User: The target is a DUF2147 domain-containing protein from Ekhidna sp.

Target sequence: MRIKLNSILLFFQIGLTINVIAQKGPDSIVGNWVSSDGVRTVRVYKEKDKYKADIIKSNNPEETGKLILWNLVYDLESREWNDGKIQLPGMSHEVDCFIEMNKKDTMKITGYHGWRIFGSSEVYIKEL

Starting minibinder: LSEEEEEALRRILRENRDDPFAAKLKGIAFFEEVEKKNPDINPEELPAMMRAFFALVDELAREQ

Co-folded model of the target and the binder:
């Protein structure tokens, strides 16, 4: 029994198309992300149309498991996840936050109060 | 700022030497509390103090 070359090629192309589709849209931030300085790994997940994140790995192990991001909603017009809150461990209360994505493998989290330009940002790289 | 408030900022710097992002976010939360406690504060003054604090965080991070 011989497998035709065209059948193998078609199967391979279907697999590639599925991967590309799965990485598009607002859910593209879902997954595990490592801060560019390596201090934290966070897990971004979706719950009832809002995005959240918890710490899954940290240089300070006591931080593991804590919810640090919530209330994020994707806004098609601005192409960002906004209206969120961020509270890192040890913060007295949350501040406002939003997320921007640059290409499919980096995201930037910005925490701010009032004017966004006076916020603080950190870059995260997708973990496979 | 009062002496207590200045000491709180120094504590944030000391406790977060290895985590500039956390230091800055804690600073933002701190200045939000200052704004709430001092409604007569000049609204232009808070951004200037916050930028000065961020610069100090970055300077200390470079010295490591």
């Amino acid at each position: 029994m011989r497998i035709k070359l065209n059948s193998i090629l078609l199967f391979f192309q279907i697999g590639l198309t599925i991967n590309v589709i799965a990485q598009k849209g607002p859910d593209s931030i879902v997954g595990n992300w490592v801060s560019s300085d390596g201090v934290r790994t966070v897990r971004v997940y979706k719950e009832k149309d809002k995005y959240k994140a918890d710490i899954i790995k940290s240089n300070n192990p006591e931080e593991t498991g804590k919810l640090i991001l919530w209330n994020l909603v994707y806004d098609l017009e601005s192409r960002e996840w906004n209206d969120g809150k961020i509270q890192l461990p040890g913060m007295s209360h949350e501040v406002d936050c939003f997320i921007e994505m640059n290409k499919k493998d980096t995201m930037k989290i910005t925490g701010y109060h009032g004017w966004r330009i006076f916020g603080s940002s950190e870059v995260y790289i997708k973990e496979l | 700022l009062s002496e207590e408030e200045e000491e709180a900022l120094r504590r944030i710097l000391r406790e977060n030497r290895d985590d500039p992002f956390a230091a800055k976010l804690k600073g933002i939360a701190f200045f939000e509390e200052v704004e709430k406690k001092n409604p007569d504060i000049n609204p232009e003054e808070l951004p200037a103090m916050m930028r000065a604090f961020f610069a100090l965080v970055d300077e200390l991070a470079r010295e490591q």

All structures and binding effects here are model predictions, and experiments might show something different.

What does D19→N + L25→I + E32→K + F54→Y do to the binder?

Expert: This variant is expected to be a much weaker binder, with no reliable placement on the target. Neutral asparagine cannot keep D19's salt bridge to target R40, and lysine reverses the charge of E32, which hydrogen-bonds to target H93. L25 and F54 both make packing contacts, so no single cause stands out. The start remains the working design.

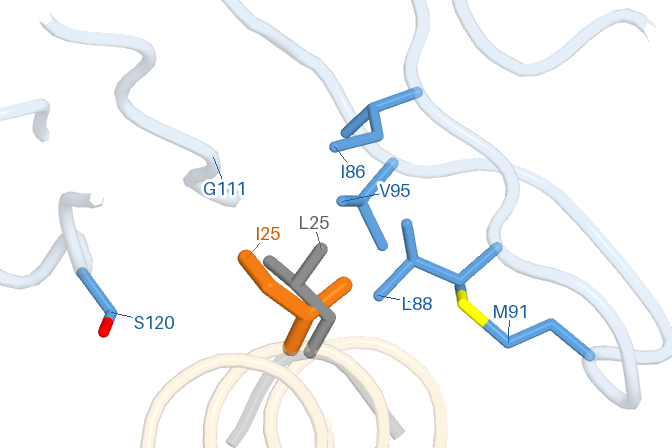
L25→I near target I86, L88 and M91, with the old side chain gray, the new one orange and target residues blue. The close-ups each come from a single predicted structure, whose polar contacts are dashed; the text counts only contacts that most of the models share.

User: What about F21→T + E32→R + R51→N?

Expert: The set is predicted to be very harmful, and the binding mode becomes uncertain. Binder F21 lies across target I86, L88 and S120 to E122, a surface that small, polar threonine probably cannot cover. E32's bond to target H93 and R51's packing on target F118 are also at stake.

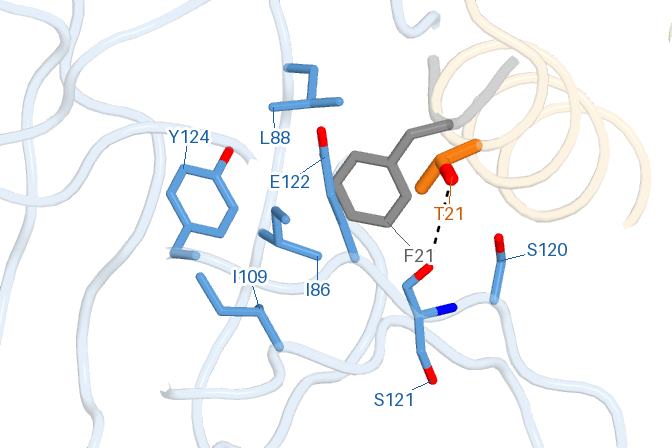
F21→T beside target I86, L88 and S120 to E122.

User: And D18→K + L25→P + I28→K?

Expert: A far weaker binder is expected, with no dependable complex. In the binder's second helix, L25 meets target I86, L88, M91 and G111, while I28 meets target V95, Y112, H113 and G119. Proline could disrupt the helix, and lysine brings charge to a largely nonpolar contact. Binder D18 only grazes target V39.

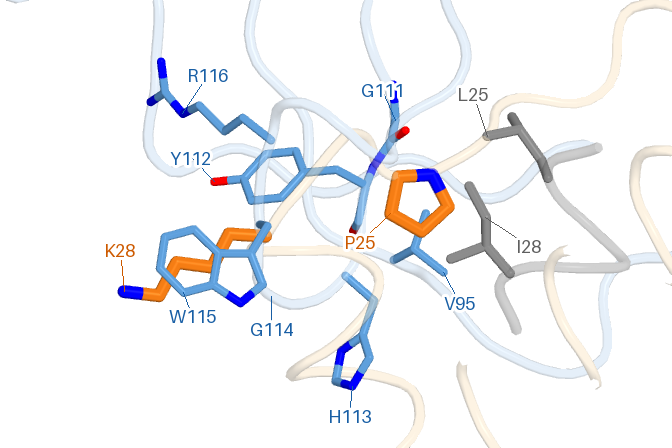
L25→P + I28→K overlaid on the working design's pose, near target V95 and G111 to H113.

User: How does D19→S + A22→Y + L25→R + E32→R fare?

Expert: It is predicted to be severely harmful and finds no convincing fit. Arginine puts a charge where binder L25 touches hydrophobic side chains, and serine gives up the salt bridge to target R40. Tyrosine also adds bulk where binder A22 just reaches target R40 and L88.

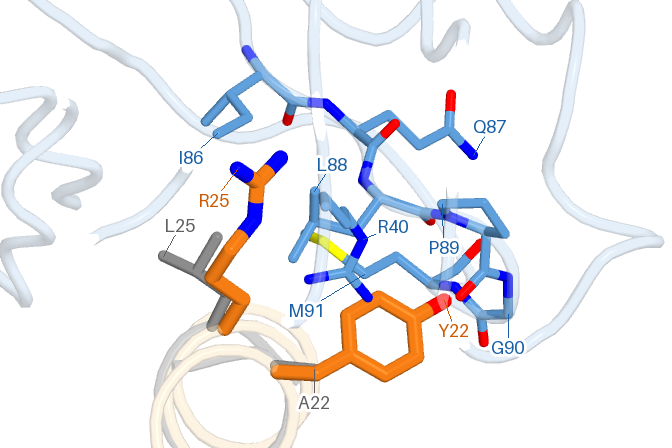
L25→R + A22→Y overlaid on the working design's pose, near target R40, I86, L88 and M91.

User: What happens with D19→Y + E32→F + E35→G + M50→K?

Expert: This is expected to be a much weaker binder, of uncertain orientation. It removes the binder acids that pair with target R40, H93 and H113, and places lysine where M50 rests on target F118. Glycine may also loosen the helix.

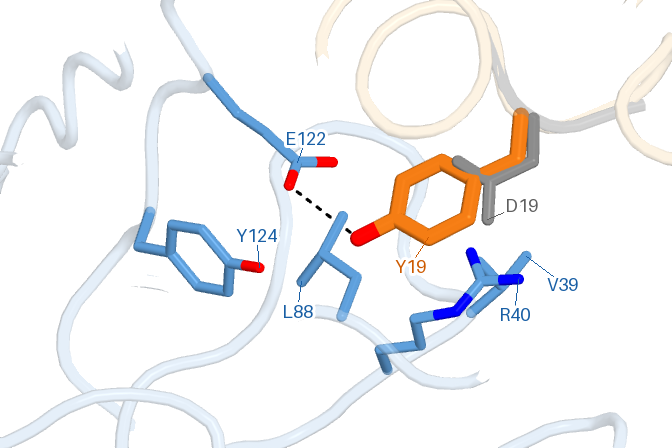
D19→Y near target V39, R40 and L88.

User: And K26→P alone?

Expert: That one substitution is predicted to be very harmful, leaving no trustworthy complex. Binder K26 sits within the second helix, against target G90 and M91. Proline lacks the backbone NH that a helix needs, so it probably distorts the segment carrying much of the interface.

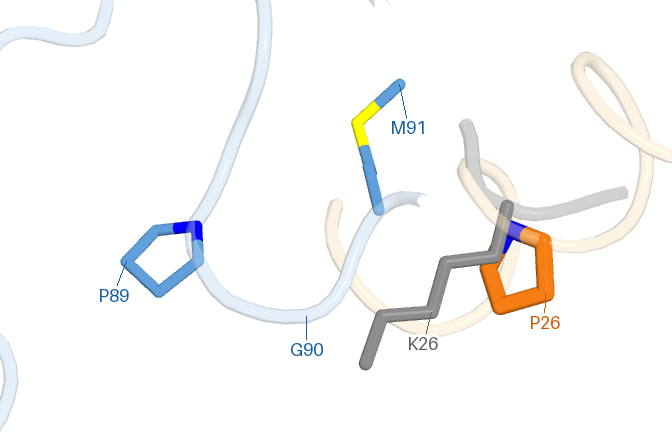
K26→P overlaid on the working design's pose, beside target P89, G90 and M91.

User: What about F21→M + A29→P + E35→F?

Expert: Expect a far weaker binder, with no settled docking. Proline again interrupts the second helix, here where A29 touches target H93. Methionine lacks F21's flat ring, and phenylalanine cannot make E35's hydrogen bond to target H113. Any of these could contribute.

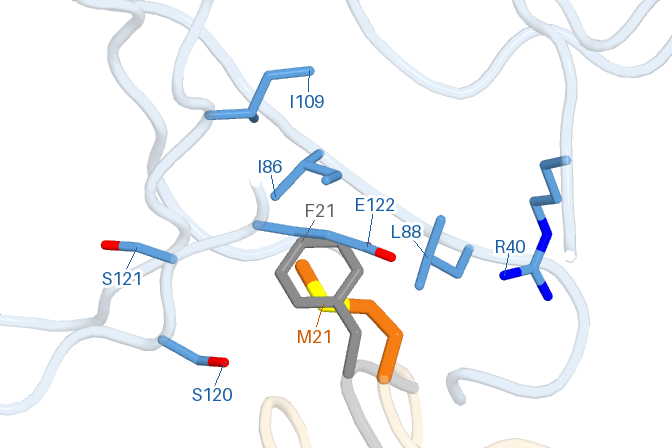
F21→M among target I86, L88 and S120 to E122.

User: How about D19→S + F21→W + A29→Q?

Expert: Together they are predicted to be strongly harmful, and no clear binding mode emerges. The salt bridge to target R40 is forfeited, a larger ring faces target I86 and L88, and glutamine may crowd target H93. Their separate effects are unknown from this variant.

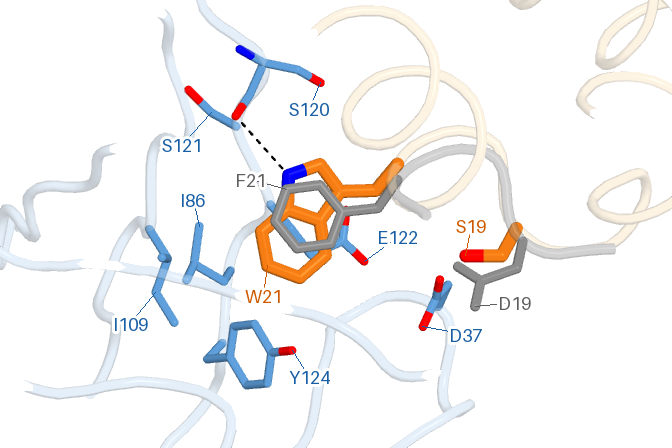
F21→W + D19→S near target D37, I86, I109 and Y124.

User: And D18→E + K24→M + I28→K + E32→Q?

Expert: The variant is expected to be a much weaker binder and cannot be placed reliably. Lysine in I28's snug site by target V95 and Y112 is a plausible cause. The other changes look milder, though binder K24 contacts target S120 and E32 bonds to target H93.

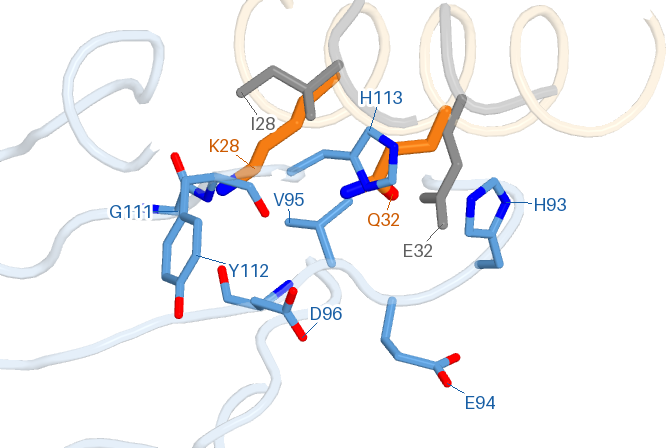
I28→K + E32→Q overlaid on the working design's pose, near target H93, V95, Y112 and H113.

User: What does D19→E + F21→A + L25→F + E32→L do?

Expert: It is predicted to be very harmful, although a complex is still modelled. Binder E19 keeps the salt bridge to target R40, and F25 extends its reach to target S120 and E122. But A21 retains only target E122 from the old ring's contacts, L32 touches target H93 without a hydrogen bond, and I28 loses target H113. A larger residue at 25 apparently cannot offset these losses.

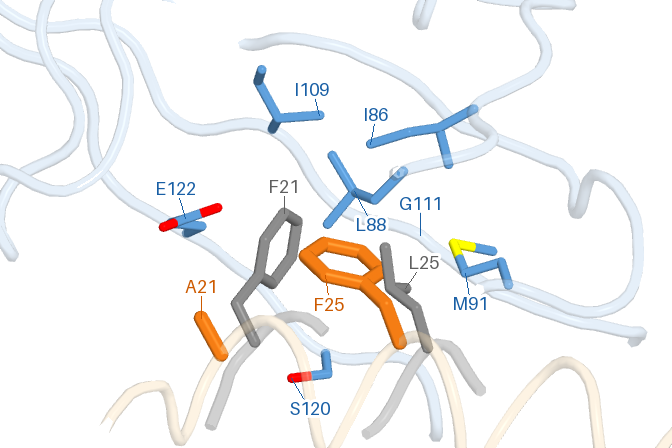
L25→F + F21→A beside target I86, L88, M91, S120 and E122.

User: What about L25→D + P47→M + M50→F?

Expert: A much weaker binder is expected, without a credible fit. Burying aspartate against target I86, L88 and M91 is probably costly, which could mask any effect of the third-helix changes facing target F118. The working design is still the start.

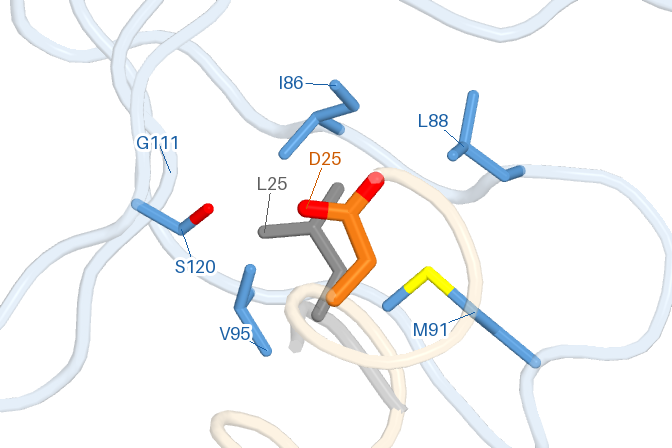
L25→D overlaid on the working design's pose, among target I86, L88 and M91.

User: And E32→A + V34→I + N42→S?

Expert: This variant is expected to be a stronger binder and becomes the working design. Binder A32 gives up the hydrogen bond to target H93 but still touches target H113, while binder A29's backbone gains a hydrogen bond to H93. Helix-favoring alanine may let the helix settle there. Binder positions 34 and 42 make no lasting target contact before or after, but could act through the fold, so credit cannot be assigned.

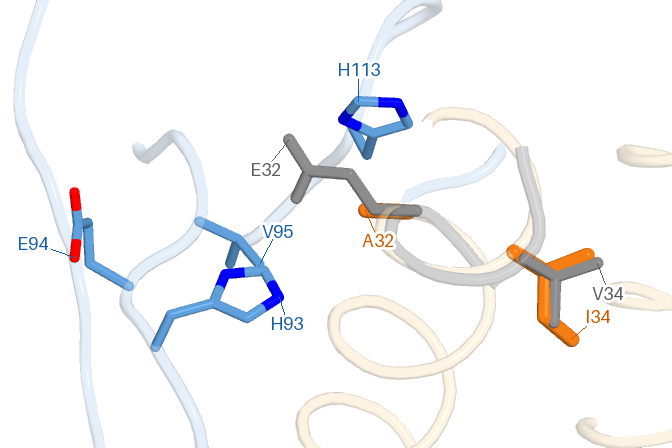
E32→A + V34→I, with target H93, V95 and H113.

User: On that background, what about D19→S + A29→V + F54→L?

Expert: These are predicted to be very harmful and are not kept. Binder S19 loses the salt bridge to target R40, V29 loses the backbone bond to target H93, and L54 leaves target G119 and S120, only brushing F118. Binder I28 also loses target V95 and Y112, and P47 loses target F118, suggesting that the whole interface loosens.

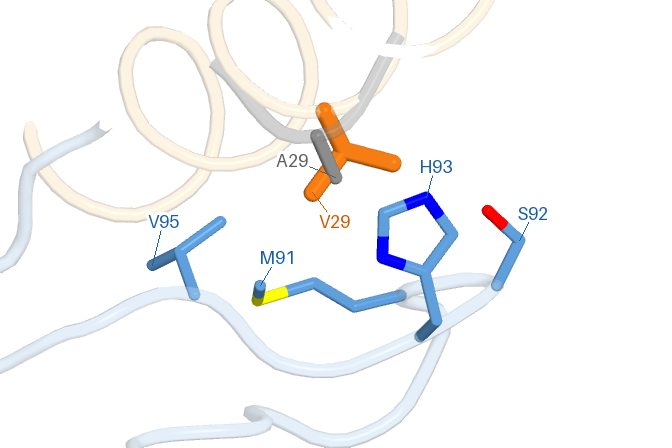
A29→V near target M91, S92, H93 and V95.

User: And E33→N alone?

Expert: It is predicted to be harmless but no improvement, so E33 stays. The glutamate rests against target H93, whereas the shorter asparagine only skims target S92 and H93. Binder A29's backbone bond to H93 disappears too, so neither contact seems essential.

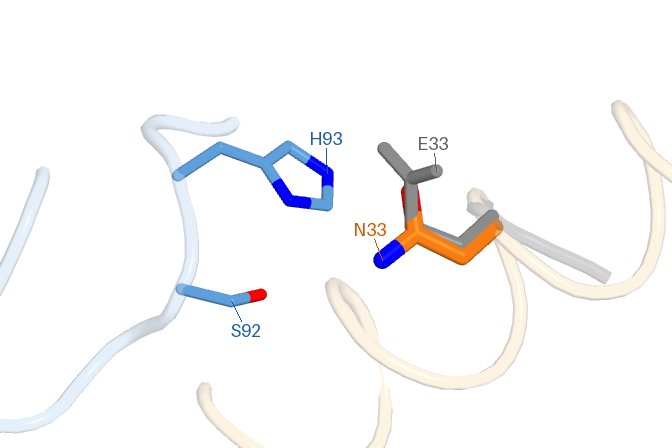
E33→N beside target S92 and H93.

User: What about F21→W alone?

Expert: The substitution is predicted to be helpful and joins the working design. Tryptophan keeps the contacts with target I86, L88 and S120 to E122, and also reaches target I109 and Y124. It gains a hydrogen bond to the target's S120 backbone, which an indole NH can donate and phenylalanine's ring cannot. Binder D19 also no longer sits near like-charged target E122. The earlier loss with W21 therefore probably reflects D19→S, A29→Q or the different background.

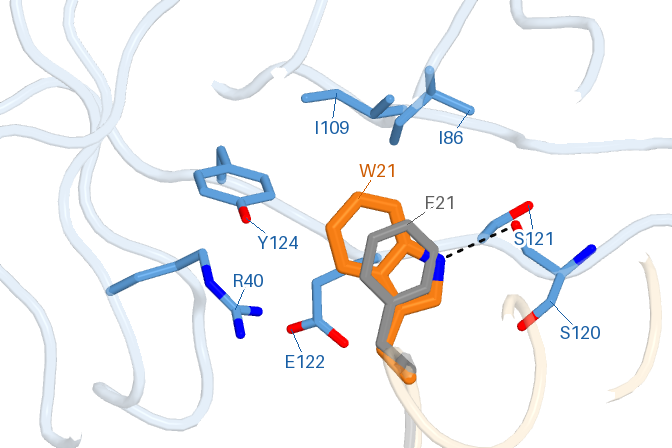
F21→W among target I86, I109, S120, E122 and Y124.

User: How does A22→E + E35→W + R51→N fare?

Expert: It is expected to be a far weaker binder, with no dependable placement, and is dropped. Tryptophan replaces the acid that hydrogen-bonds to target H113, and glutamate adds bulk and charge near target L88. Binder R51 by now makes only slight contact with target F118, so that contact explains little.

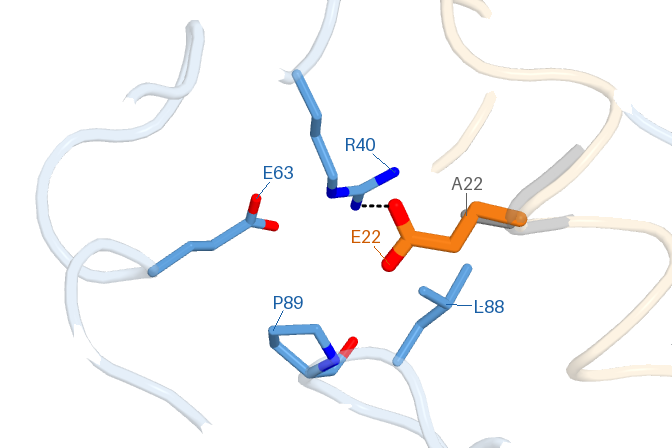
A22→E near target R40, E63, L88 and P89.

User: And D18→N + P47→V + M50→Q + R51→Q?

Expert: A stronger binder is expected, and all these substitutions enter the working design. In the binder's third helix, V47 keeps proline's contact with target F118 and adds target W115, which binder P43 now also touches. Where M50 and R51 only grazed target F118, Q50 hydrogen-bonds to its backbone and Q51 packs against it. Binder N18 stays marginal beside target V39. Better coverage of the aromatic loop probably explains the gain, though no substitution is isolated.

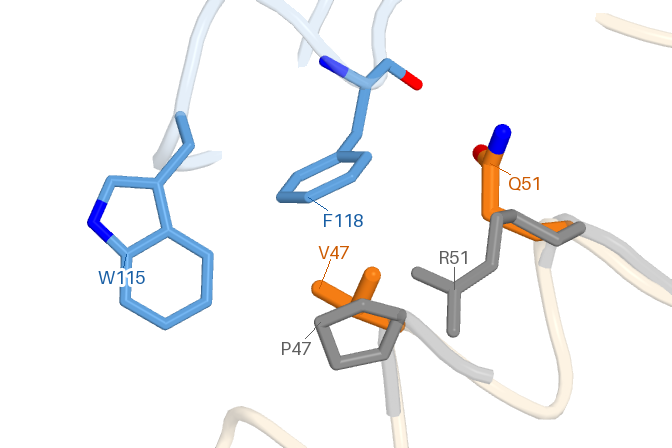
P47→V + R51→Q beside target W115 and F118.

User: Which design is best overall?

Expert: The one carrying D18→N + F21→W + E32→A + V34→I + N42→S + P47→V + M50→Q + R51→Q. It is expected to be a much stronger binder than the start, with a confidently modelled interface.

Final sequence: LSEEEEEALRRILRENRNDPWAAKLKGIAFFAEIEKKNPDISPEELVAMQQAFFALVDELAREQ

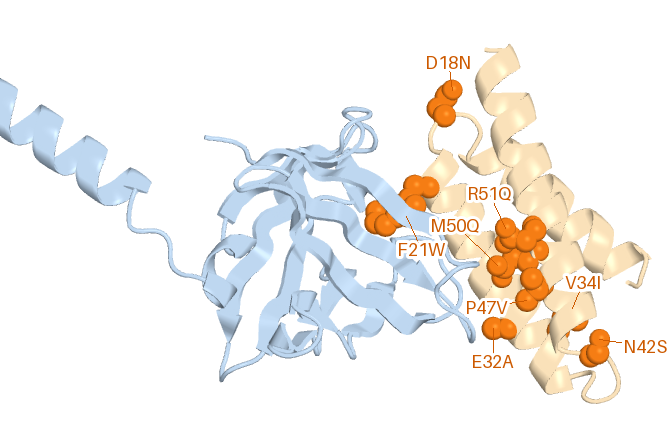
The final complex, with the target pale blue, the binder pale orange and side chains that differ from the start as orange spheres.

User: What does this target want from a binder?

Expert: The predictions favor an unbroken second helix with a hydrophobic face. Binder position 21 suits tryptophan, spanning target I86, L88, I109 and Y124 and bonding to the S120 backbone. Binder L25 and I28 cover the neighboring surface around target M91 and V95, and small alanines at 29 and 32 fit beside target H93 and H113.

At the edges, the favored design keeps acids at binder 19 and 35, for target R40 and H113, while 33 tolerates asparagine. Its third helix offers valine at 47 and glutamines at 50 and 51 to the target's W115 and F118 loop, with F54 against target S120.

The predictions argue against proline within the second helix, charges at binder 25 or 28, a small residue at 21, and loss of the acid at 19. Of these warnings, only proline at 26 rests on a lone substitution; the rest are inferred from combinations.